# Reshaping a minibinder against Paenibacillus DinB

The surface in question, on the damage-inducible protein DinB from Paenibacillus, is a stretch of helices edged by loops. It offers exposed tyrosines and a tryptophan, a small greasy patch, and clusters of acidic and basic side chains. A 91-residue helical minibinder covers it, mainly with its third helix. All structures and binding effects here are computed, and none is measured.

The target sequence: MIITPIFNQLNIAIQSLIHMSEQFTEEELSKCPITNKRSMMEVLIHIAVICRADYVISCEATIDEMSEFYKRNEPITLSEIRRDLSANYQYLYQVYAGYTQEELHEIKTSYWGVSYSRYEWLLEIVAHVYHHRGQLHSMLAQNVRDPLVALFQ

The starting binder: SAEVRRRIIDLLLELLKAVDEGNPDEAVKLLIRLLAVVADDDDDDSKDIRAQLRVLLQAVSRDGGSFDEKFKEAMRKMIEALLRRVRDDAQ

Here is the predicted structure of the unmutated complex.
């Protein structure tokens, strides 16, 4: 399937994030290294929902529907974060595996007005996760210690 | 408290200005500060406010710094709704 290589790359990012989270305590991750910036824990929480949140956005969810989504999808502990990293990846895979070629080319518009095909939305999700993995890795290396994780295969 | 509420109102007014001026970097900073101010509250109203702030933050963070008028109007409406909600909680 045309999506399989994309999910292979997304899985690399998700598994490395799970591995990173296992190397640090909640106390270490709750540090706020720059005033008015997210803590490392807040970045992790954000990443944990991306696969599901961005998928719902790509289904043309309204502002109110997304507000309800975030209210219901707020992991708090590292255990919940790791569960959600894995579960939201698997959910995204299941829904994309069910799309036909024609469905993958359908244009979907976010509540802020950006339009991509479903296929490009999947690529956007991968890029979004990798962007924040880079952010988190840099924050950990600078403020706690180098994570012992292979970032790529 | 009244002091926390006043700070939220001040930050929301600054956010409205940042959106009107098309300044996404400032809008992101203000949204993160707002989320921090409401982070400890567990009541249903605070959860709704945080969820709406995350919707705004997601949109502003992904826009790449170009705010068209349709985008600004949508953001303005949400910020004004938040202002009304915070002011009404003074009851």
């Amino acid at each position: 399937m045309i999506i399989t290589p994309i999910f292979n790359q997304l899985n690399i990012a998700i598994q490395s994030l799970i591995h990173m989270s296992e190397q640090f305590t909640e106390e270490e991750l709750s540090k706020c290294p720059i005033t008015n910036k997210r803590s490392m824990m807040e970045v992790l929480i954000h990443i944990a929902v991306i696969c599901r949140a961005d998928y719902v956005i790509s289904c043309e969810a309204t502002i109110d529907e997304m507000s309800e989504f975030y209210k219901r999808n707020e992991p708090i502990t590292l255990s919940e974060i790791r569960r959600d990293l894995s579960a939201n990846y698997q959910y995204l895979y299941q829904v994309y595996a069910g799309y036909t070629q024609e469905e993958l080319h359908e244009i979907k518009t976010s509540y802020w007005g950006v339009s991509y095909s479903r296929y490009e939305w999947l690529l956007e999700i991968v890029a979004h996760v990798y962007h924040h993995r880079g952010q988190l890795h840099s924050m950990l290396a600078q403020n706690v210690r180098d994570p012992l994780v292979a970032l790529f295969q | 408290s009244a002091e926390v509420r006043r700070r939220i109102i001040d930050l929301l007014l600054e956010l409205l200005k940042a959106v009107d001026e098309g300044n996404p970097d400032e809008a992101v900073k203000l949204l993160i500060r707002l989320l921090a101010v409401v982070a400890d509250d567990d009541d249903d109203d605070s959860k709704d406010i945080r969820a709406q702030l995350r919707v705004l933050l997601q949109a502003v963070s992904r826009d790449g710094g170009s705010f068209d008028e349709k985008f600004k109007e949508a953001m303005r409406k949400m910020i004004e709704a938040l202002l009304r909600r915070v002011r009404d909680d003074a009851q």

Each mutant is built on the current lead, the best design so far, and compared with it. Swaps always refer to binder residues.

## 1. What does I32Q+K47W+Q58L+A59W do?

This mutant scores far below the starting design, and the model cannot place it reliably on the target. In the start, I32 rests on the target's N36–R38 loop and K47 on its K71. Q58 hydrogen-bonds to the target's D54, and A59 lies against its Y111 and W112. Tryptophan may be too big for alanine's spot, but no swap is tested separately.

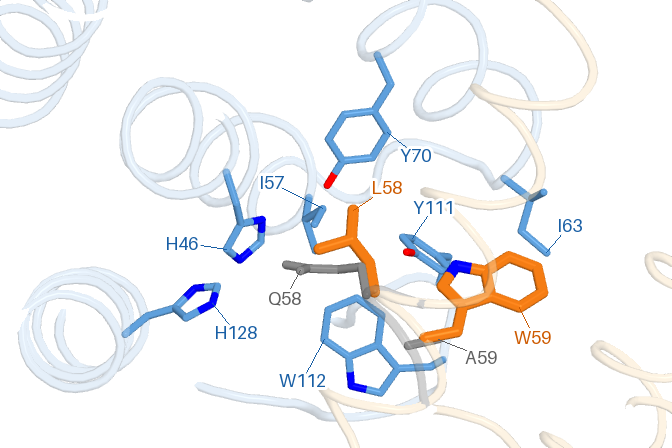
Q58L and A59W are laid onto the earlier pose near the target's I57, Y111 and W112, with old side chains gray, new ones orange and target residues blue. These views use one predicted model apiece and draw its polar contacts as dashes; the text counts only contacts that most of the models share.

## 2. How does D48N+V55A+Q58R+F71L fare?

The combination is predicted to be strongly deleterious and yields no dependable complex. D48N removes the charge that pairs with the target's K71. V55A shrinks a side chain nestled among the target's I63, M66, S67, Y70 and Y111. Q58R lengthens the residue beside the target's D54, and F71L takes a ring away from its W112. Any of these could contribute.

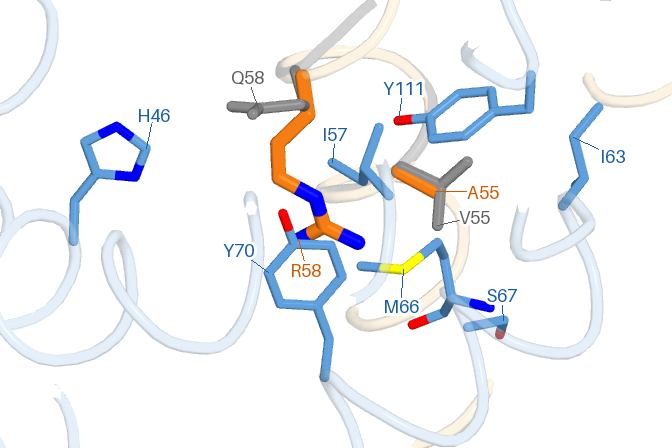
Q58R and V55A are laid onto the earlier pose, with the target's I57, I63, M66, Y70 and Y111.

## 3. What happens with R54F?

R54F scores below the start. The arginine, on helix 3, lies against the target's Y70. Phenylalanine could in principle stack there, yet the binder's placement becomes uncertain. The site may prefer a flexible, positively charged side chain, since the target's E74 is nearby.

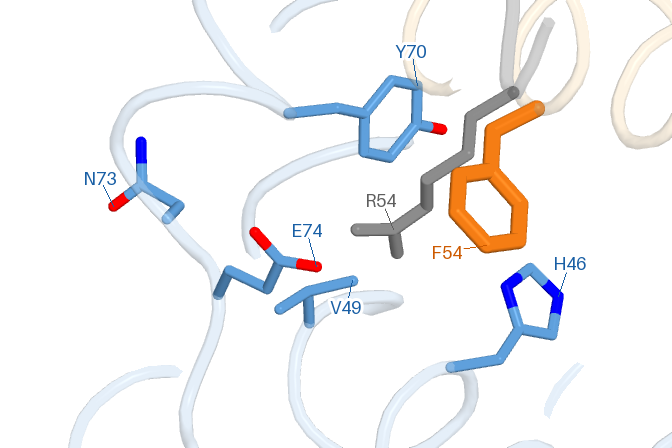
R54F is shown with the target's H46, Y70 and E74.

## 4. What comes of D44E?

D44E is predicted to be beneficial and becomes the current lead. On helix 3, D44 forms a salt bridge with the target's K71, whereas the longer glutamate only grazes it, so the contacts do not explain the gain. Glutamate generally suits a helix better than aspartate, which may matter.

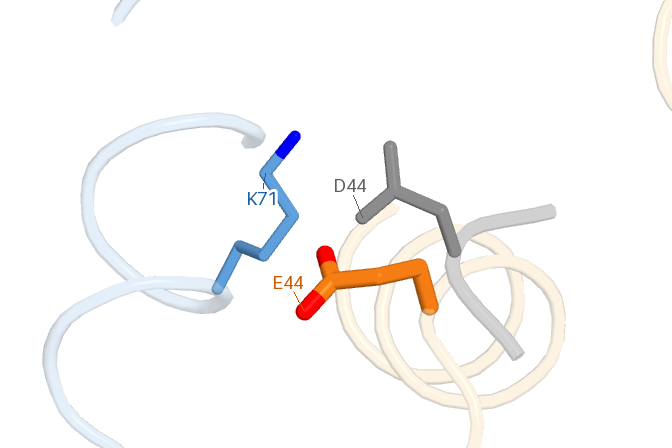
D44E is shown beside the target's K71.

## 5. What is the effect of Q58D?

Q58D scores far above the current lead and is carried forward with D44E. The glutamine hydrogen-bonds to the target's D54 and touches its I57 and W112. Aspartate stays against W112 but hydrogen-bonds to the target's Y70 instead, while the binder's R62 gains a backbone hydrogen bond with W112. A short carboxylate is a good acceptor for a tyrosine hydroxyl, and it may let helix 3 settle more snugly.

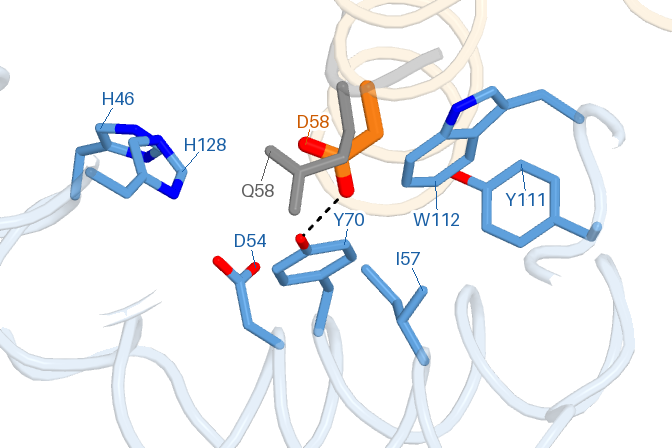
Q58D is shown among the target's D54, I57, Y70 and W112.

## 6. How does I32Y+D48Q+R54M+M78W turn out?

It falls far below the current lead, with no trustworthy binding mode. In the lead, I32 only skims the target's R38, D48 pairs with its K71, and M78 leans on its I63. R54 now reaches the target's E74 as well as Y70. The swaps erase the charges at 48 and 54 and add bulk at 32 and 78, and their effects cannot be separated.

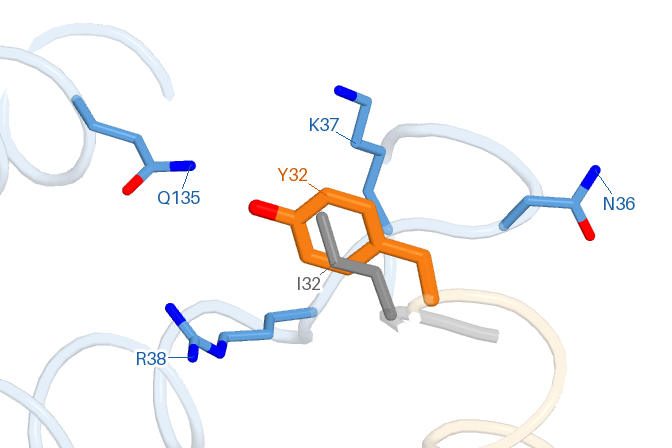
I32Y is shown with the target's N36, K37 and R38.

## 7. What does I32E do by itself?

I32E is predicted to be neutral, so the lead stands. On helix 2, glutamate turns a glancing contact with the target's R38 into a salt bridge. The charges match, but an exposed ion pair often gains little, because both partners already interact well with water.

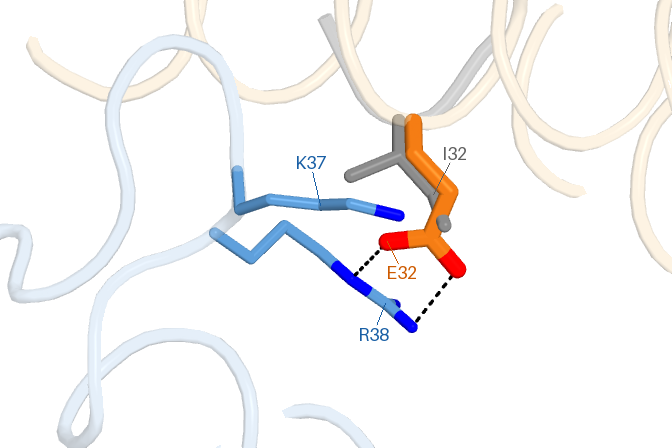
I32E is shown next to the target's K37 and R38.

## 8. And F71L on its own?

This single swap is predicted to be strongly deleterious. The binder's F71, on helix 4, presses against the target's W112, while leucine only brushes W112 and Y111. Helix 3 changes too: V55 loses its packing on the target's Y111 and D58 its packing on W112. New contacts from A59 to the target's Y111 and from R62 to its H128 do not compensate. The phenyl ring probably helps organize this whole aromatic corner.

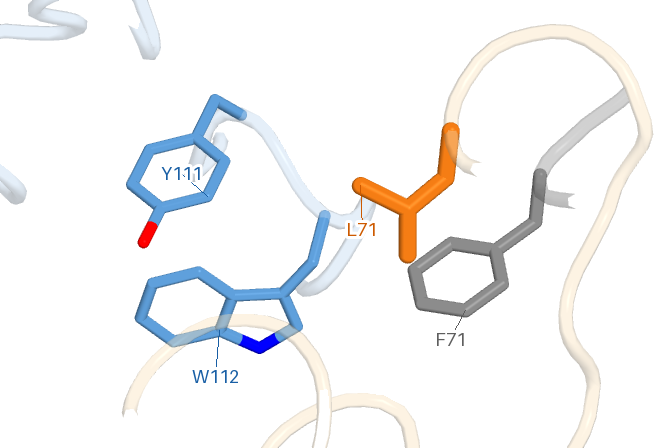
F71L is shown with the target's Y111 and W112.

## 9. Does R7S make a difference?

R7S scores about level with the current lead and is not kept. The arginine reaches from helix 1 to hydrogen-bond with the target's N36, and serine makes no lasting contact. That bond appears to be dispensable.

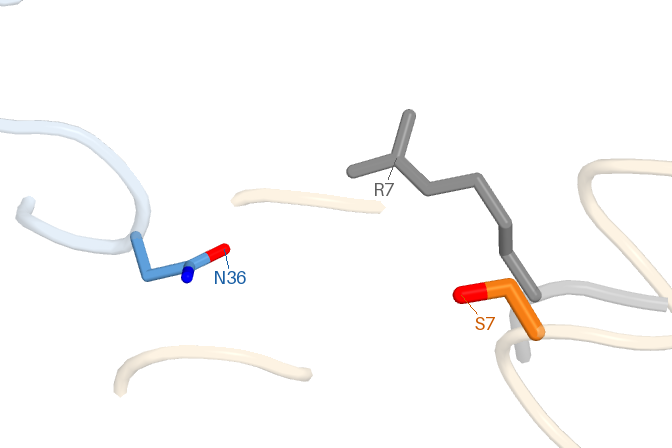
R7S is shown near the target's N36.

## 10. Where does I32E+D48K+R54Y+R62G land?

It lands below the current lead. E32 again pairs with the target's R38, but K48 puts a positive charge beside the target's K71, where aspartate had a salt bridge. Y54 keeps contact with the target's Y70 and loses E74. Glycine at 62 gives up the arginine's salt bridges to the target's D54 and E124. The binder's L35 and D58 pick up some packing, but the lost charge pairing plausibly outweighs it.

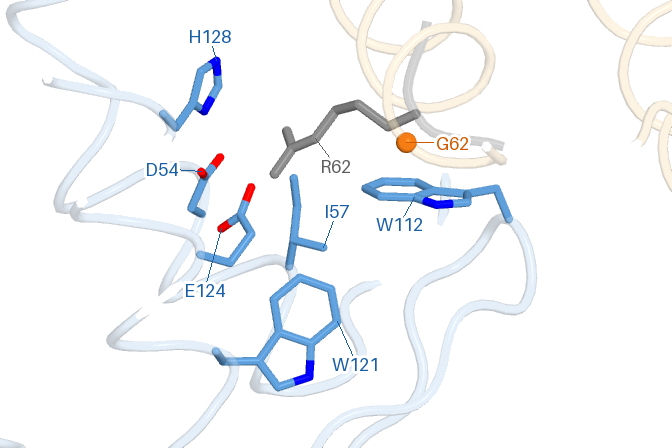
R62G is shown with the target's D54, W112, E124 and H128.

## 11. What about Q52M?

Q52M is predicted to be deleterious. At this helix 3 position, glutamine and methionine alike make only marginal contact with the target's S67. The binder's R33 and R62 even gain hydrogen bonds, to the target's N36 and H128 respectively. The contacts leave the drop unexplained.

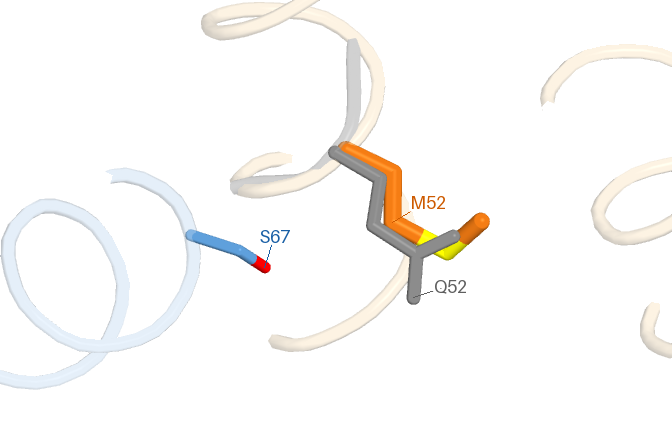
Q52M is shown beside the target's S67.

## 12. What follows from R33Y+A51V+L57Q+F71V?

The mutant scores far below the current lead, and no convincing complex emerges. In the lead, R33 touches the target's N36 and L57 grazes its R38. A51 fits against the target's S67, Y70 and K71, where a branched valine might be crowded. F71V removes the ring on the target's W112, a likely contributor given the result for F71L.

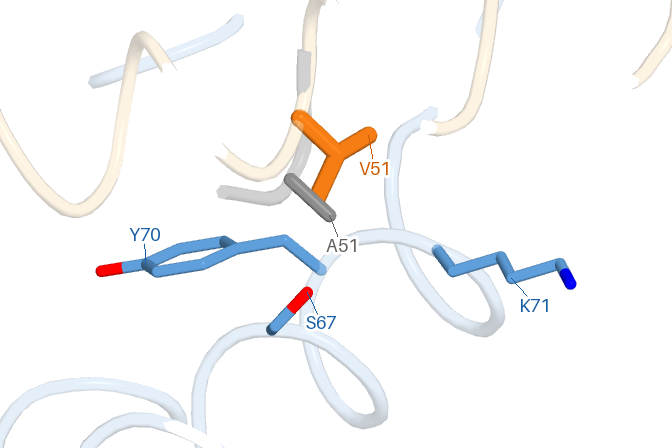
A51V is shown against the target's S67, Y70 and K71.

## 13. How does R54E compare?

R54E is predicted to be strongly deleterious, and the binder no longer finds a clear position. The lead's arginine lies on the target's Y70 and pairs with its E74, which glutamate would be expected to repel. Together with R54F, this suggests that losing the positive charge is costly and reversing it more so.

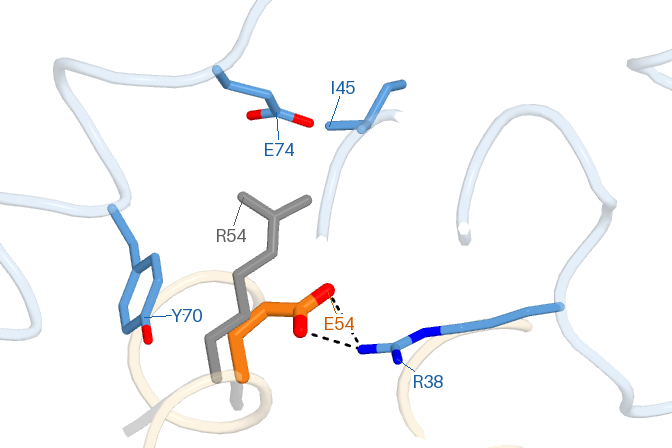
R54E is shown with the target's R38, Y70 and E74.

## 14. What does I32E+R33Q+K47R+D63Y bring?

This mutant scores above the current lead and replaces it. E32 now forms salt bridges with the target's K37 and R38, and Q33 keeps the arginine's contact with the target's N36. Position 47 remains at the fringe, near the target's E74. In the binder's loop, D63 hardly reaches the target's W112, whereas tyrosine packs against it. That aromatic contact is an appealing explanation, especially as I32E alone is neutral, but the credit belongs to the set.

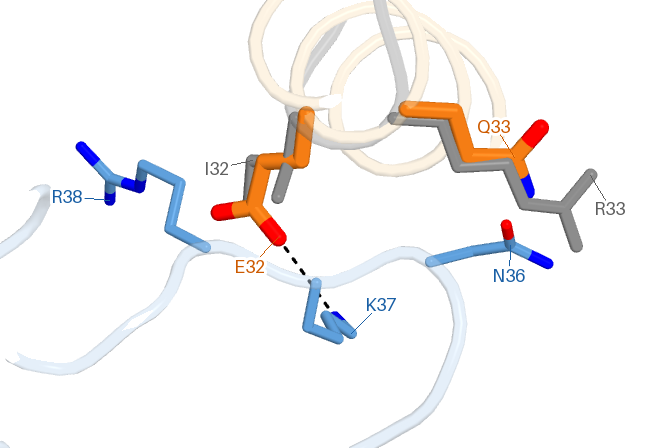
I32E and R33Q are shown along the target's N36, K37 and R38.

## 15. What does R62G do alone?

R62G scores below the current lead. Glycine keeps the backbone hydrogen bond with the target's W112, but loses the arginine's packing on that ring and its salt bridges to the target's D54 and E124. The binder's A59 gains contact with W112, apparently too little to replace a long, positive side chain spanning this acidic patch.

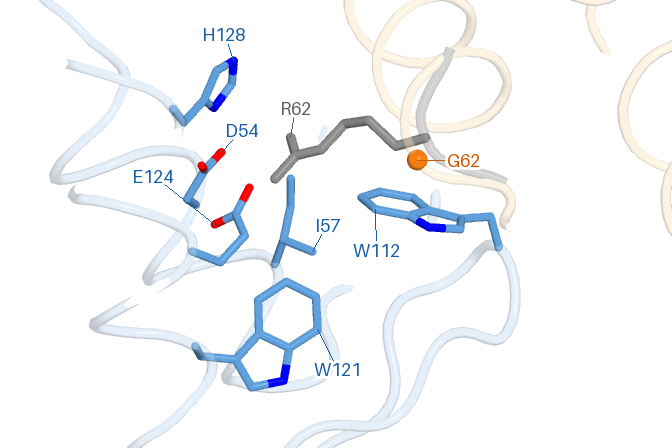
R62G is shown among the target's D54, W112, W121 and E124.

## What this surface wants

The best design overall is mutant 14, which carries I32E+R33Q+D44E+K47R+Q58D+D63Y. It scores far above the start, and its interface is predicted with confidence.

Its sequence: SAEVRRRIIDLLLELLKAVDEGNPDEAVKLLEQLLAVVADDDDEDSRDIRAQLRVLLDAVSRYGGSFDEKFKEAMRKMIEALLRRVRDDAQ

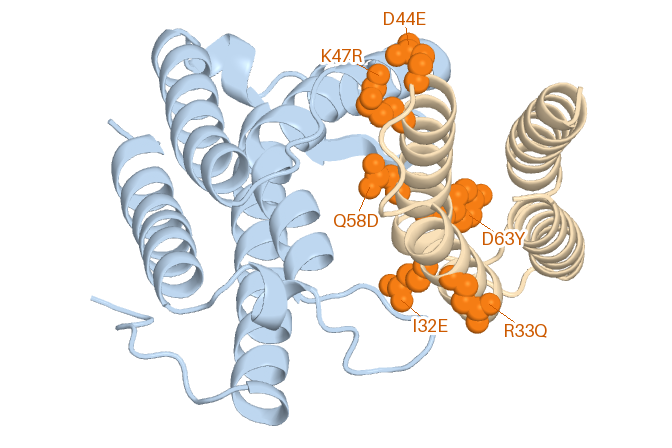
The final complex has the target in pale blue and the binder in pale orange, with orange spheres marking side chains that differ from the start.

The predictions favor a binder anchored by helix 3 on the target's Y70 and W112. Position 58 does best as a short acid that hydrogen-bonds to Y70. Position 62 wants an arginine reaching the target's D54 and E124. Arginine is also preferred at 54, lying on Y70, although in the final model R50 is the partner for the target's E74. Phenylalanine at 71 supports the packing around W112, and tyrosine at 63 may add to it.

The binder's A51, V55 and M78 supply close nonpolar contacts around the target's I63–K71 stretch, though none is tested alone. At the edges, the best design sets acids against the target's basic residues: E44 and D48 by K71, and E32 by K37 and R38.

The predictions argue against shrinking F71, stripping R62 to glycine, making position 54 aromatic or acidic, and putting methionine at 52. They also give little reason to chase a lone polar contact at the rim, since adding one at 32 or removing one at 7 leaves the outcome about the same.